Side-chain substitutions in a nanobody against a carboxy-lyase-like domain

A tryptophan on a helix, with a glutamate and an arginine nearby, marks the site examined here. The target is a 3-octaprenyl-4-hydroxybenzoate carboxy-lyase-like C-terminal domain-containing protein from Pseudomonadota, and the binder is a nanobody. All structures and changes in binding come from computation, not experiment.

Target sequence: MAVVSIKKQYAGHAKRVMFGIWSFLRQFMYTKFIIVVDDDIDVRDWKEVVWAIATRVDPVRDTLLVENTPIDYLDFASPVSGLGGKMGLDATNKWPGEAQREWGTPIVMDAAVKAKVDGMWGELGL

Starting nanobody: DVQLQASGGGSVQAGGSLRLSCVASQNILEFLTLGWYRQVPGSQRERVALINGDATLYAGSVEGRFTISRDNAKNSIYLQMNNLKPEDSAVYYCRAKGQDDYWGQGTQVTVSS

Structure prediction before any mutation:
Amino acid sequence: MAVVSIKKQYAGHAKRVMFGIWSFLRQFMYTKFIIVVDDDIDVRDWKEVVWAIATRVDPVRDTLLVENTPIDYLDFASPVSGLGGKMGLDATNKWPGEAQREWGTPIVMDAAVKAKVDGMWGELGL
Amino acid sequence: DVQLQASGGGSVQAGGSLRLSCVASQNILEFLTLGWYRQVPGSQRERVALINGDATLYAGSVEGRFTISRDNAKNSIYLQMNNLKPEDSAVYYCRAKGQDDYWGQGTQVTVSS
């Protein structure tokens, strides 16, 4: 597992770093997990890395899963010898265009959307 | 161009308290990680505290003694420093970081025994 800090320079930078590490750095060819954090996180302090994951990651938005990638021949967790999945976590602060809401602002469901969803539940007999 | 203005430093005896303030020239708090850093001459800057929304992170040396907060209406970041120790003596810098990276000019804190 690799934890990498970056000085983020553009939207999507963390994913470009993940692809670069897996594709061009031989020492990381078999690395299953990459976590990318901002430069305000000490990658050697697990408390800080966990804080970044808990506060900056949406699991669906910020997770990259890739199947059928090169995995260490001796990795018994792999589904096939020498092949398996990789996971990347973008634990950086999200920029405009990477998130649908303002950072730290509560999500408020539109009343019209809520009414439509509630009506659908009635139709489904739930 | 956004500017951060740090203030509230000064001299205090050990066990005392200070409150640092940092005011932004524009409303910049939406997508920014806000923080306080400190630097002793000859050393690298040390992160003291971060705040992201309502989530806070503290350096182990200040946890339980320092509190970071923000006031979006005043475009301000605060650091409440209680039970100050001589080793807390440093220049304190506020930071607001997101797509852009903004630093305050620093404010001196001196704690005497």

Numbering is sequential along each chain and follows no antibody scheme. In the starting model, the nanobody's CDR2 gathers around target Trp51, CDR1 reaches target Trp103, and CDR3 meets target Asp39 and Trp95. Framework Arg47 forms a salt bridge with target Glu48. Each step alters the template, meaning the best nanobody so far, and is judged against it.

Step 1 makes A55V in CDR2, where the alanine packs against target Trp51 and Thr55. The substitution is predicted to destabilize the complex and is dropped. No reliable pose emerges, but a branched side chain may be awkward so close to the helix.

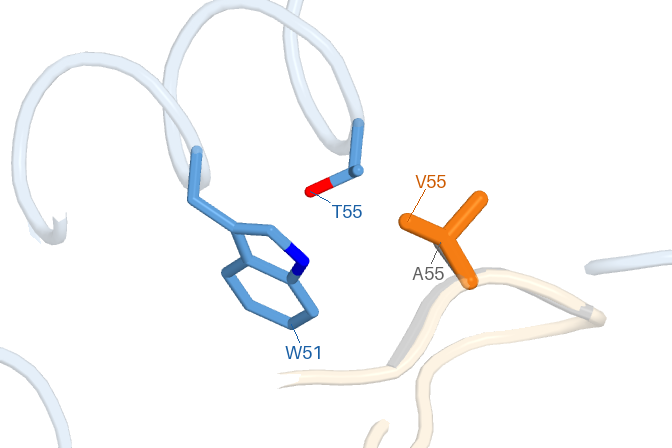
A55V beside target Trp51 and Thr55, with the old side chain gray, the new one orange and target residues blue. In every panel, a dashed line is a polar contact in that particular model; the description keeps to bonds found in a majority of the models.

Step 2 tests N52D in CDR2, whose asparagine lies against target Trp51 and Trp103. Predicted affinity decreases, so Asn52 stays. The model cannot place this variant with confidence; possibly the pose leaves a charge between the tryptophans poorly compensated.

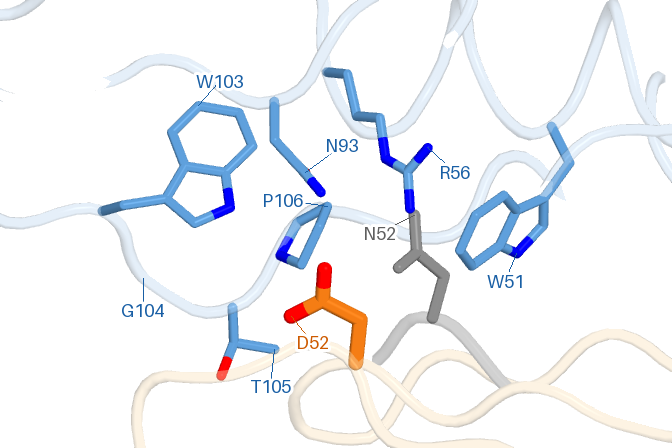
N52D with target Trp51, Arg56, Asn93 and Trp103.

In step 3, N52K puts the opposite charge on that tryptophan-flanked position. This is expected to hurt and is not kept. The pose is uncertain, though a long cation could be unwelcome near target Arg56.

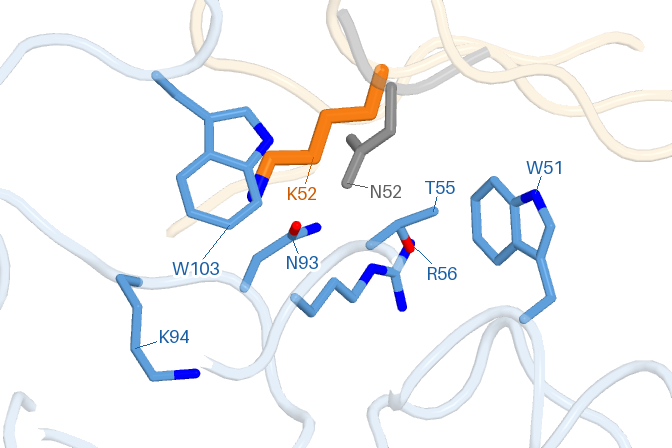
N52K with target Trp51, Arg56 and Trp103.

Step 4 combines E30Y, L50Y, L57Y and R95W. In CDR1, Glu30 sits near the like charge of target Glu102. The CDR2 leucines both touch target Trp51, and Arg95 in CDR3 pairs with target Asp39. The variant is less likely to bind, by the model, and is discarded without a dependable pose. Crowding by the added rings is plausible, but no single substitution can be blamed.

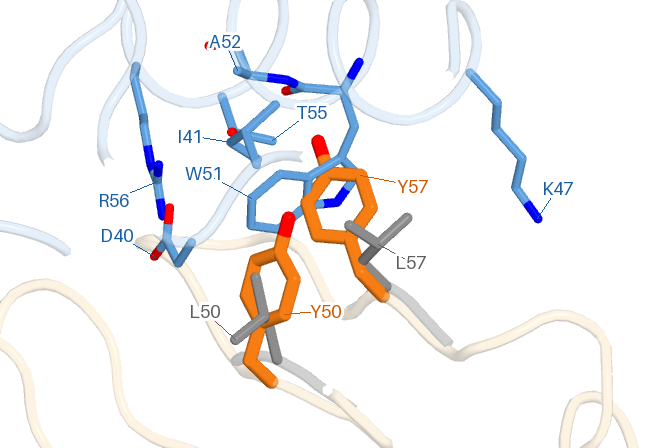
L57Y and L50Y near target Asp40, Trp51 and Thr55.

Step 5 brings N52I, L57M, G98V and Q99W. The first two replace CDR2 contacts with target Trp51, while in CDR3, Gly98 grazes target Trp95 and Gln99 rests on it. The set is predicted to destabilize the complex, leaving the template unchanged. With no trustworthy structure, the cause is unresolved.

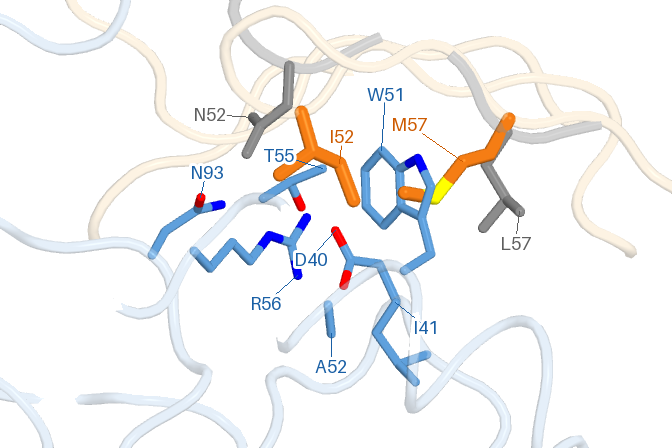
N52I and L57M around target Trp51, Thr55 and Arg56.

Step 6 tries F31Y, N52L, A55M and Q99F. Phe31 in CDR1 packs against target Glu102 and Trp103, Asn52 and Ala55 against target Trp51, and Gln99 against target Trp95. Predicted affinity is essentially unchanged, and the template stands. The nanobody shifts: Tyr31 moves to target Gly104, Thr105 and Pro106, Leu52 and Met55 touch target Trp51, and Phe99 spans target Trp95, Pro96 and Trp103. These contacts may merely offset losses, since Leu50 leaves target Trp51 and Thr33 gives up its hydrogen bond to target Asn93.

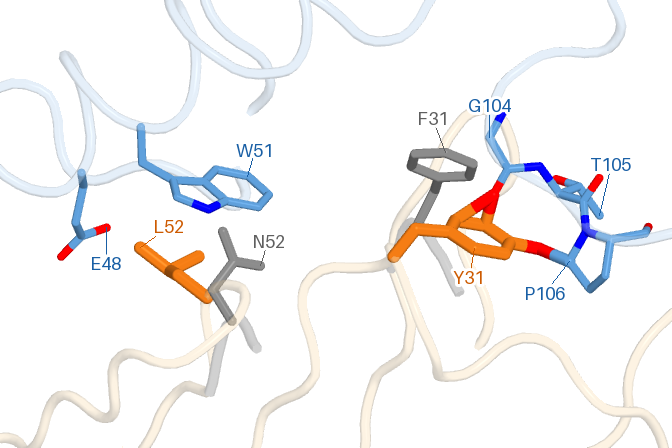
F31Y and N52L with target Glu48, Trp51, Gly104, Thr105 and Pro106.

Step 7 joins L50F, N52L, G53R and G98Y. Leu50 and Asn52 adjoin target Trp51, and the glycines only brush target Gly104 and Trp95, respectively. Together the substitutions are expected to hurt, and the variant is set aside. Its placement is unreliable, although added bulk in CDR2 could be responsible.

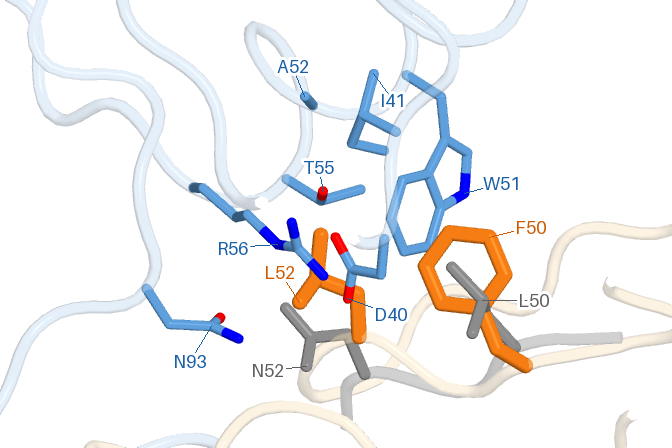
N52L and L50F near target Asp40, Trp51 and Arg56.

Step 8 introduces F31W, T33Y, N52Q and Q99L. Thr33 in CDR1 hydrogen-bonds to target Arg56 and Asn93, while the other three old residues lie against target tryptophans. Predicted affinity falls, and none is retained. No convincing pose is found; a tyrosine may be too large to reproduce the threonine's short-range bonds.

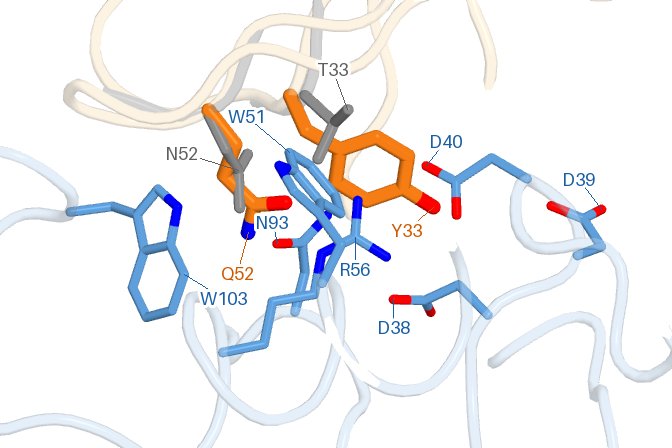
N52Q and T33Y with target Trp51, Arg56, Asn93 and Trp103.

In step 9, L57G removes a CDR2 side chain that packs against target Glu48 and Trp51. By the model, binding becomes less likely, so the leucine remains. The pose is doubtful, but glycine presumably uncovers part of the tryptophan and loosens the nanobody's backbone.

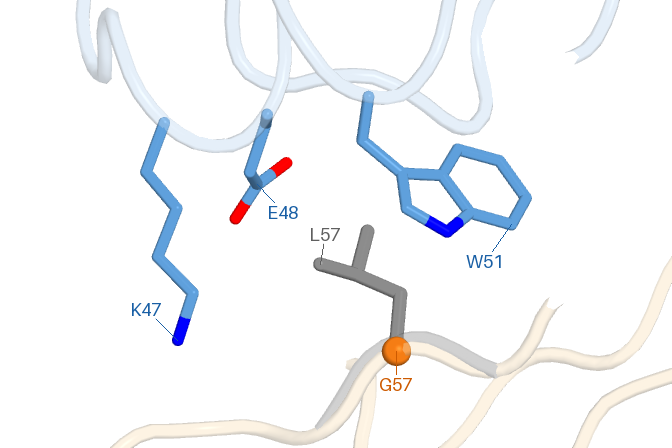
L57G beside target Lys47, Glu48 and Trp51.

Step 10 isolates N52I, between target Trp51 and Trp103. It is predicted to destabilize the complex and is rejected. The model settles on no clear arrangement, and hydrophobicity alone does not appear to satisfy this position.

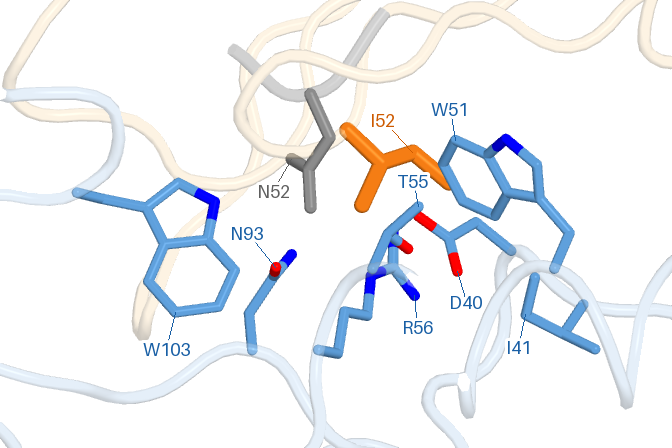
N52I with target Trp51, Arg56, Asn93 and Trp103.

Step 11 isolates G98Y, at the CDR3 glycine that skims target Trp95. Predicted affinity increases, and this variant becomes the template. Tyr98 packs against target Pro96, a common pairing for an aromatic ring, and the pose shifts. Phe31 leaves target Glu102, Leu32 settles against target Asn93 and Trp103, and Asn52 gains a hydrogen bond to target Arg56. The benefit may owe as much to this reseating as to the ring.

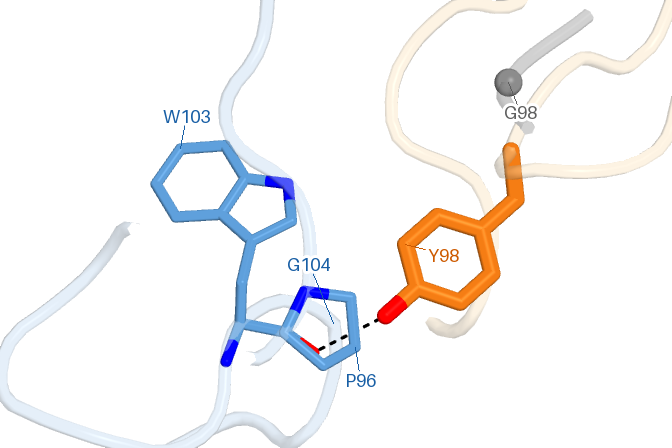
G98Y with target Pro96, Trp103 and Gly104.

Step 12 applies L50I, N52L, L57Y and K97N. All three CDR2 residues touch target Trp51, Asn52 now hydrogen-bonds to target Arg56 and Asn93, and Lys97 in CDR3 pairs with target Asp39. The combination is expected to hurt severely and is abandoned. Although no credible pose results, leucine cannot make those side-chain hydrogen bonds, nor asparagine that salt bridge, which may explain the loss.

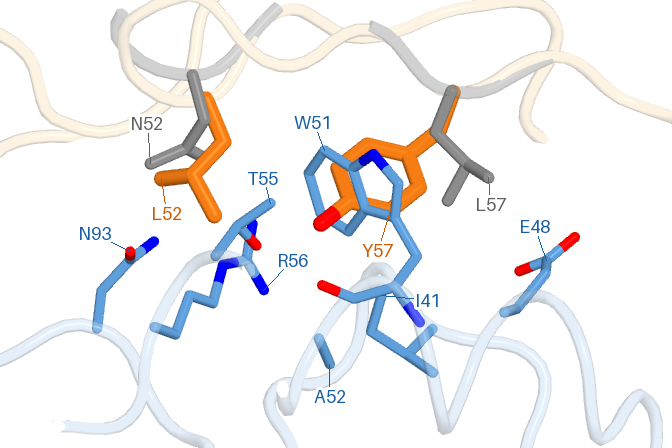
L57Y and N52L near target Glu48, Trp51, Arg56 and Asn93.

Step 13 makes K97R alone, replacing the lysine paired with target Asp39. This is predicted to stabilize the complex, and Arg97 enters the template. It trades the salt bridge for a hydrogen bond to the backbone of target Lys8. Meanwhile the nanobody's Asp101 pairs with target Lys7, and Gln99 reaches target Pro96, suggesting a better seating of CDR3 as a whole.

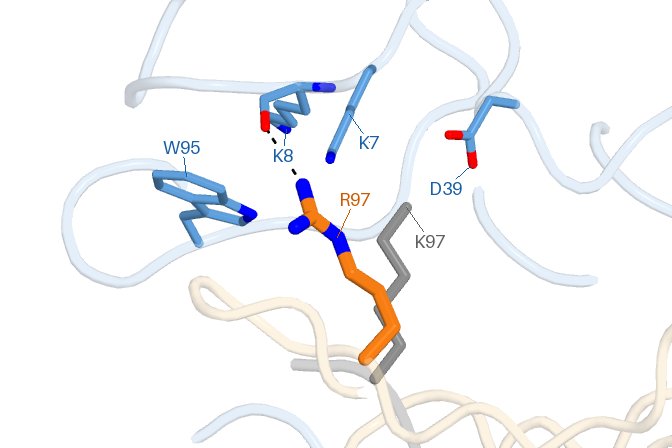
K97R with target Lys7, Lys8, Asp39 and Trp95.

Step 14 combines T33S, N52D, Y58I and Y98S. Thr33 hydrogen-bonds to target Asn93, and Asn52 to target Arg56 and Asn93. Tyr58 in CDR2 hardly meets target Glu48, and Tyr98 lies on target Pro96. The variant is more likely to bind, by the model, and all four substitutions are carried forward. Asp52 forms a salt bridge with target Arg56, keeps the bond to target Asn93 and packs against target Trp51 and Thr55. Ser33 also bonds to target Arg56, Ile58 and Ser98 make little contact, and Arg97 turns to target Asp38 and Asp40. Credit cannot be divided, but the contrast with step 2 suggests that aspartate needs surroundings that let it pair with the arginine. The ring at position 98 is dispensable in this combination.

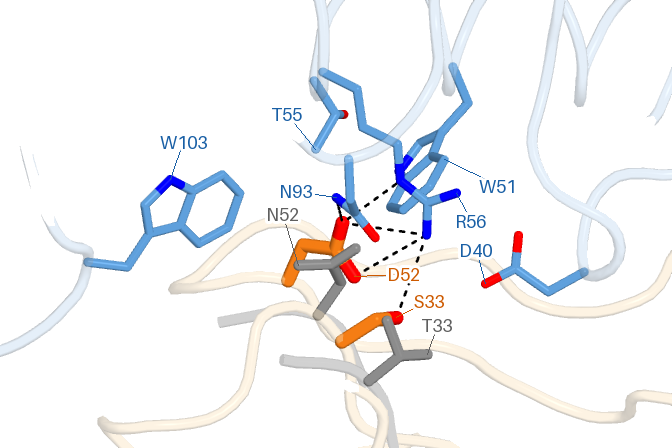
N52D and T33S with target Trp51, Thr55, Arg56 and Asn93.

Step 15 tests R95K in CDR3, where the arginine pairs with target Asp39 but also approaches the positive charge of target Lys7. The substitution is expected to help and joins the template. Lys95 makes no persistent target contact. Arg97 takes over target Asp39, moving away from target Asp38 and Arg56 and toward target Lys7. Less crowding of positive charge may be the reason, though the contacts do not settle it.

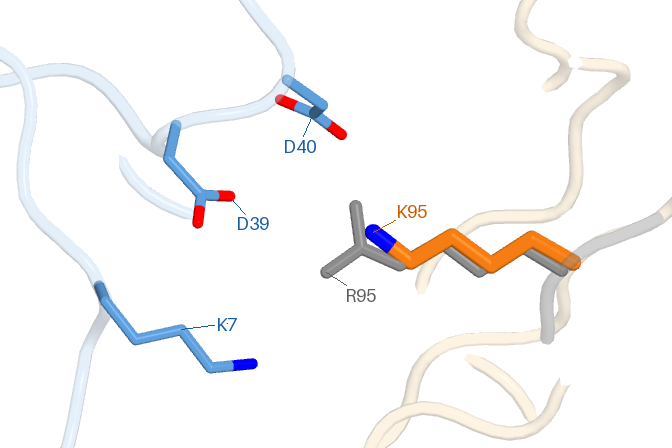
R95K near target Lys7, Asp39 and Asp40.

Step 16 makes L29Q, D52E, T56S and D101E. Leu29 in CDR1 grazes target Trp103, and Thr56 in CDR2 makes a backbone hydrogen bond to target Trp51. Asp52 and Asp101 pair with target Arg56 and Lys7, respectively. Predicted affinity decreases sharply, and the template is kept. Gln29 and Ser56 behave like their predecessors, and both salt bridges survive. However, Glu52 now approaches target Asp40 and Glu101 target Asp39, while Ser33 loses target Arg56 and Ala55 loses target Thr55. The longer acids probably overreach into negative surroundings, although neither is tested alone.

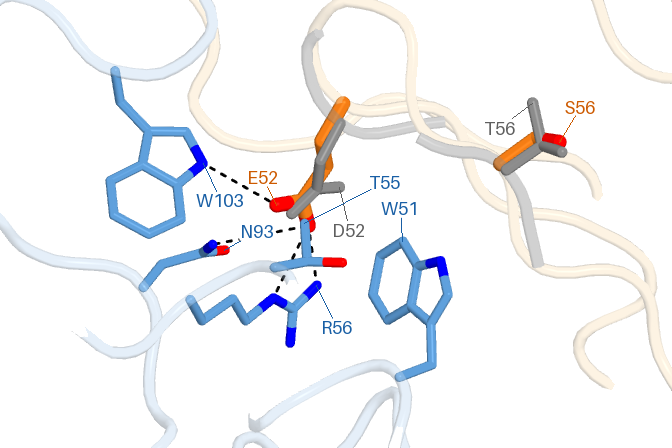
D52E and T56S with target Trp51, Arg56, Asn93 and Trp103.

The best design overall is the template from step 15, which differs from the start by T33S, N52D, Y58I, R95K, K97R and G98S. Its modelled interface is confident, and its predicted affinity is far higher than the starting nanobody's.

Final nanobody: DVQLQASGGGSVQAGGSLRLSCVASQNILEFLSLGWYRQVPGSQRERVALIDGDATLIAGSVEGRFTISRDNAKNSIYLQMNNLKPEDSAVYYCKARSQDDYWGQGTQVTVSS

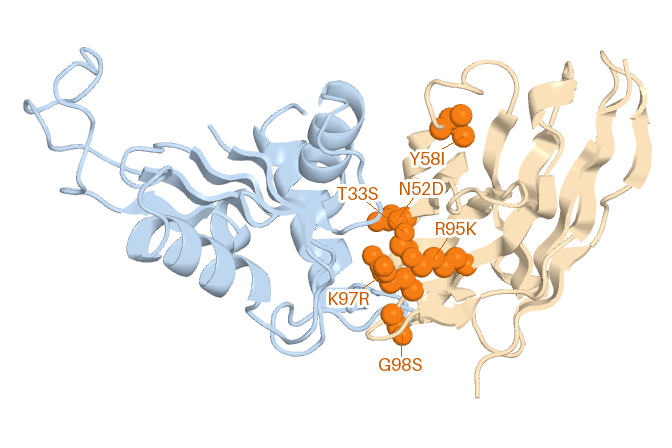
The whole final complex, with the target pale blue, the nanobody pale orange and side chains that differ from the start as orange spheres.

The predictions favor a nanobody that surrounds target Trp51 with modest aliphatic side chains, Leu50, Ala55 and Leu57, backed by the backbone bond from Thr56 and by Arg47 pairing with target Glu48. Target Arg56 is best met by short polar groups, Ser33 and Asp52, although the aspartate is favored only alongside other substitutions. Leu32 covers target Asn93 and Trp103. In CDR3, the preferred arrangement has Arg97 at target Asp39, Asp101 at target Lys7, Gln99 against target Trp95 and Pro96, and lysine rather than arginine at position 95.

The predictions disfavor valine at nanobody position 55, glycine at 57, and lysine or isoleucine at 52. Less certainly, because these appear only in combinations, they argue against aromatic rings at positions 50 and 57 and against longer acids at 52 and 101, which reach toward the target's own aspartates.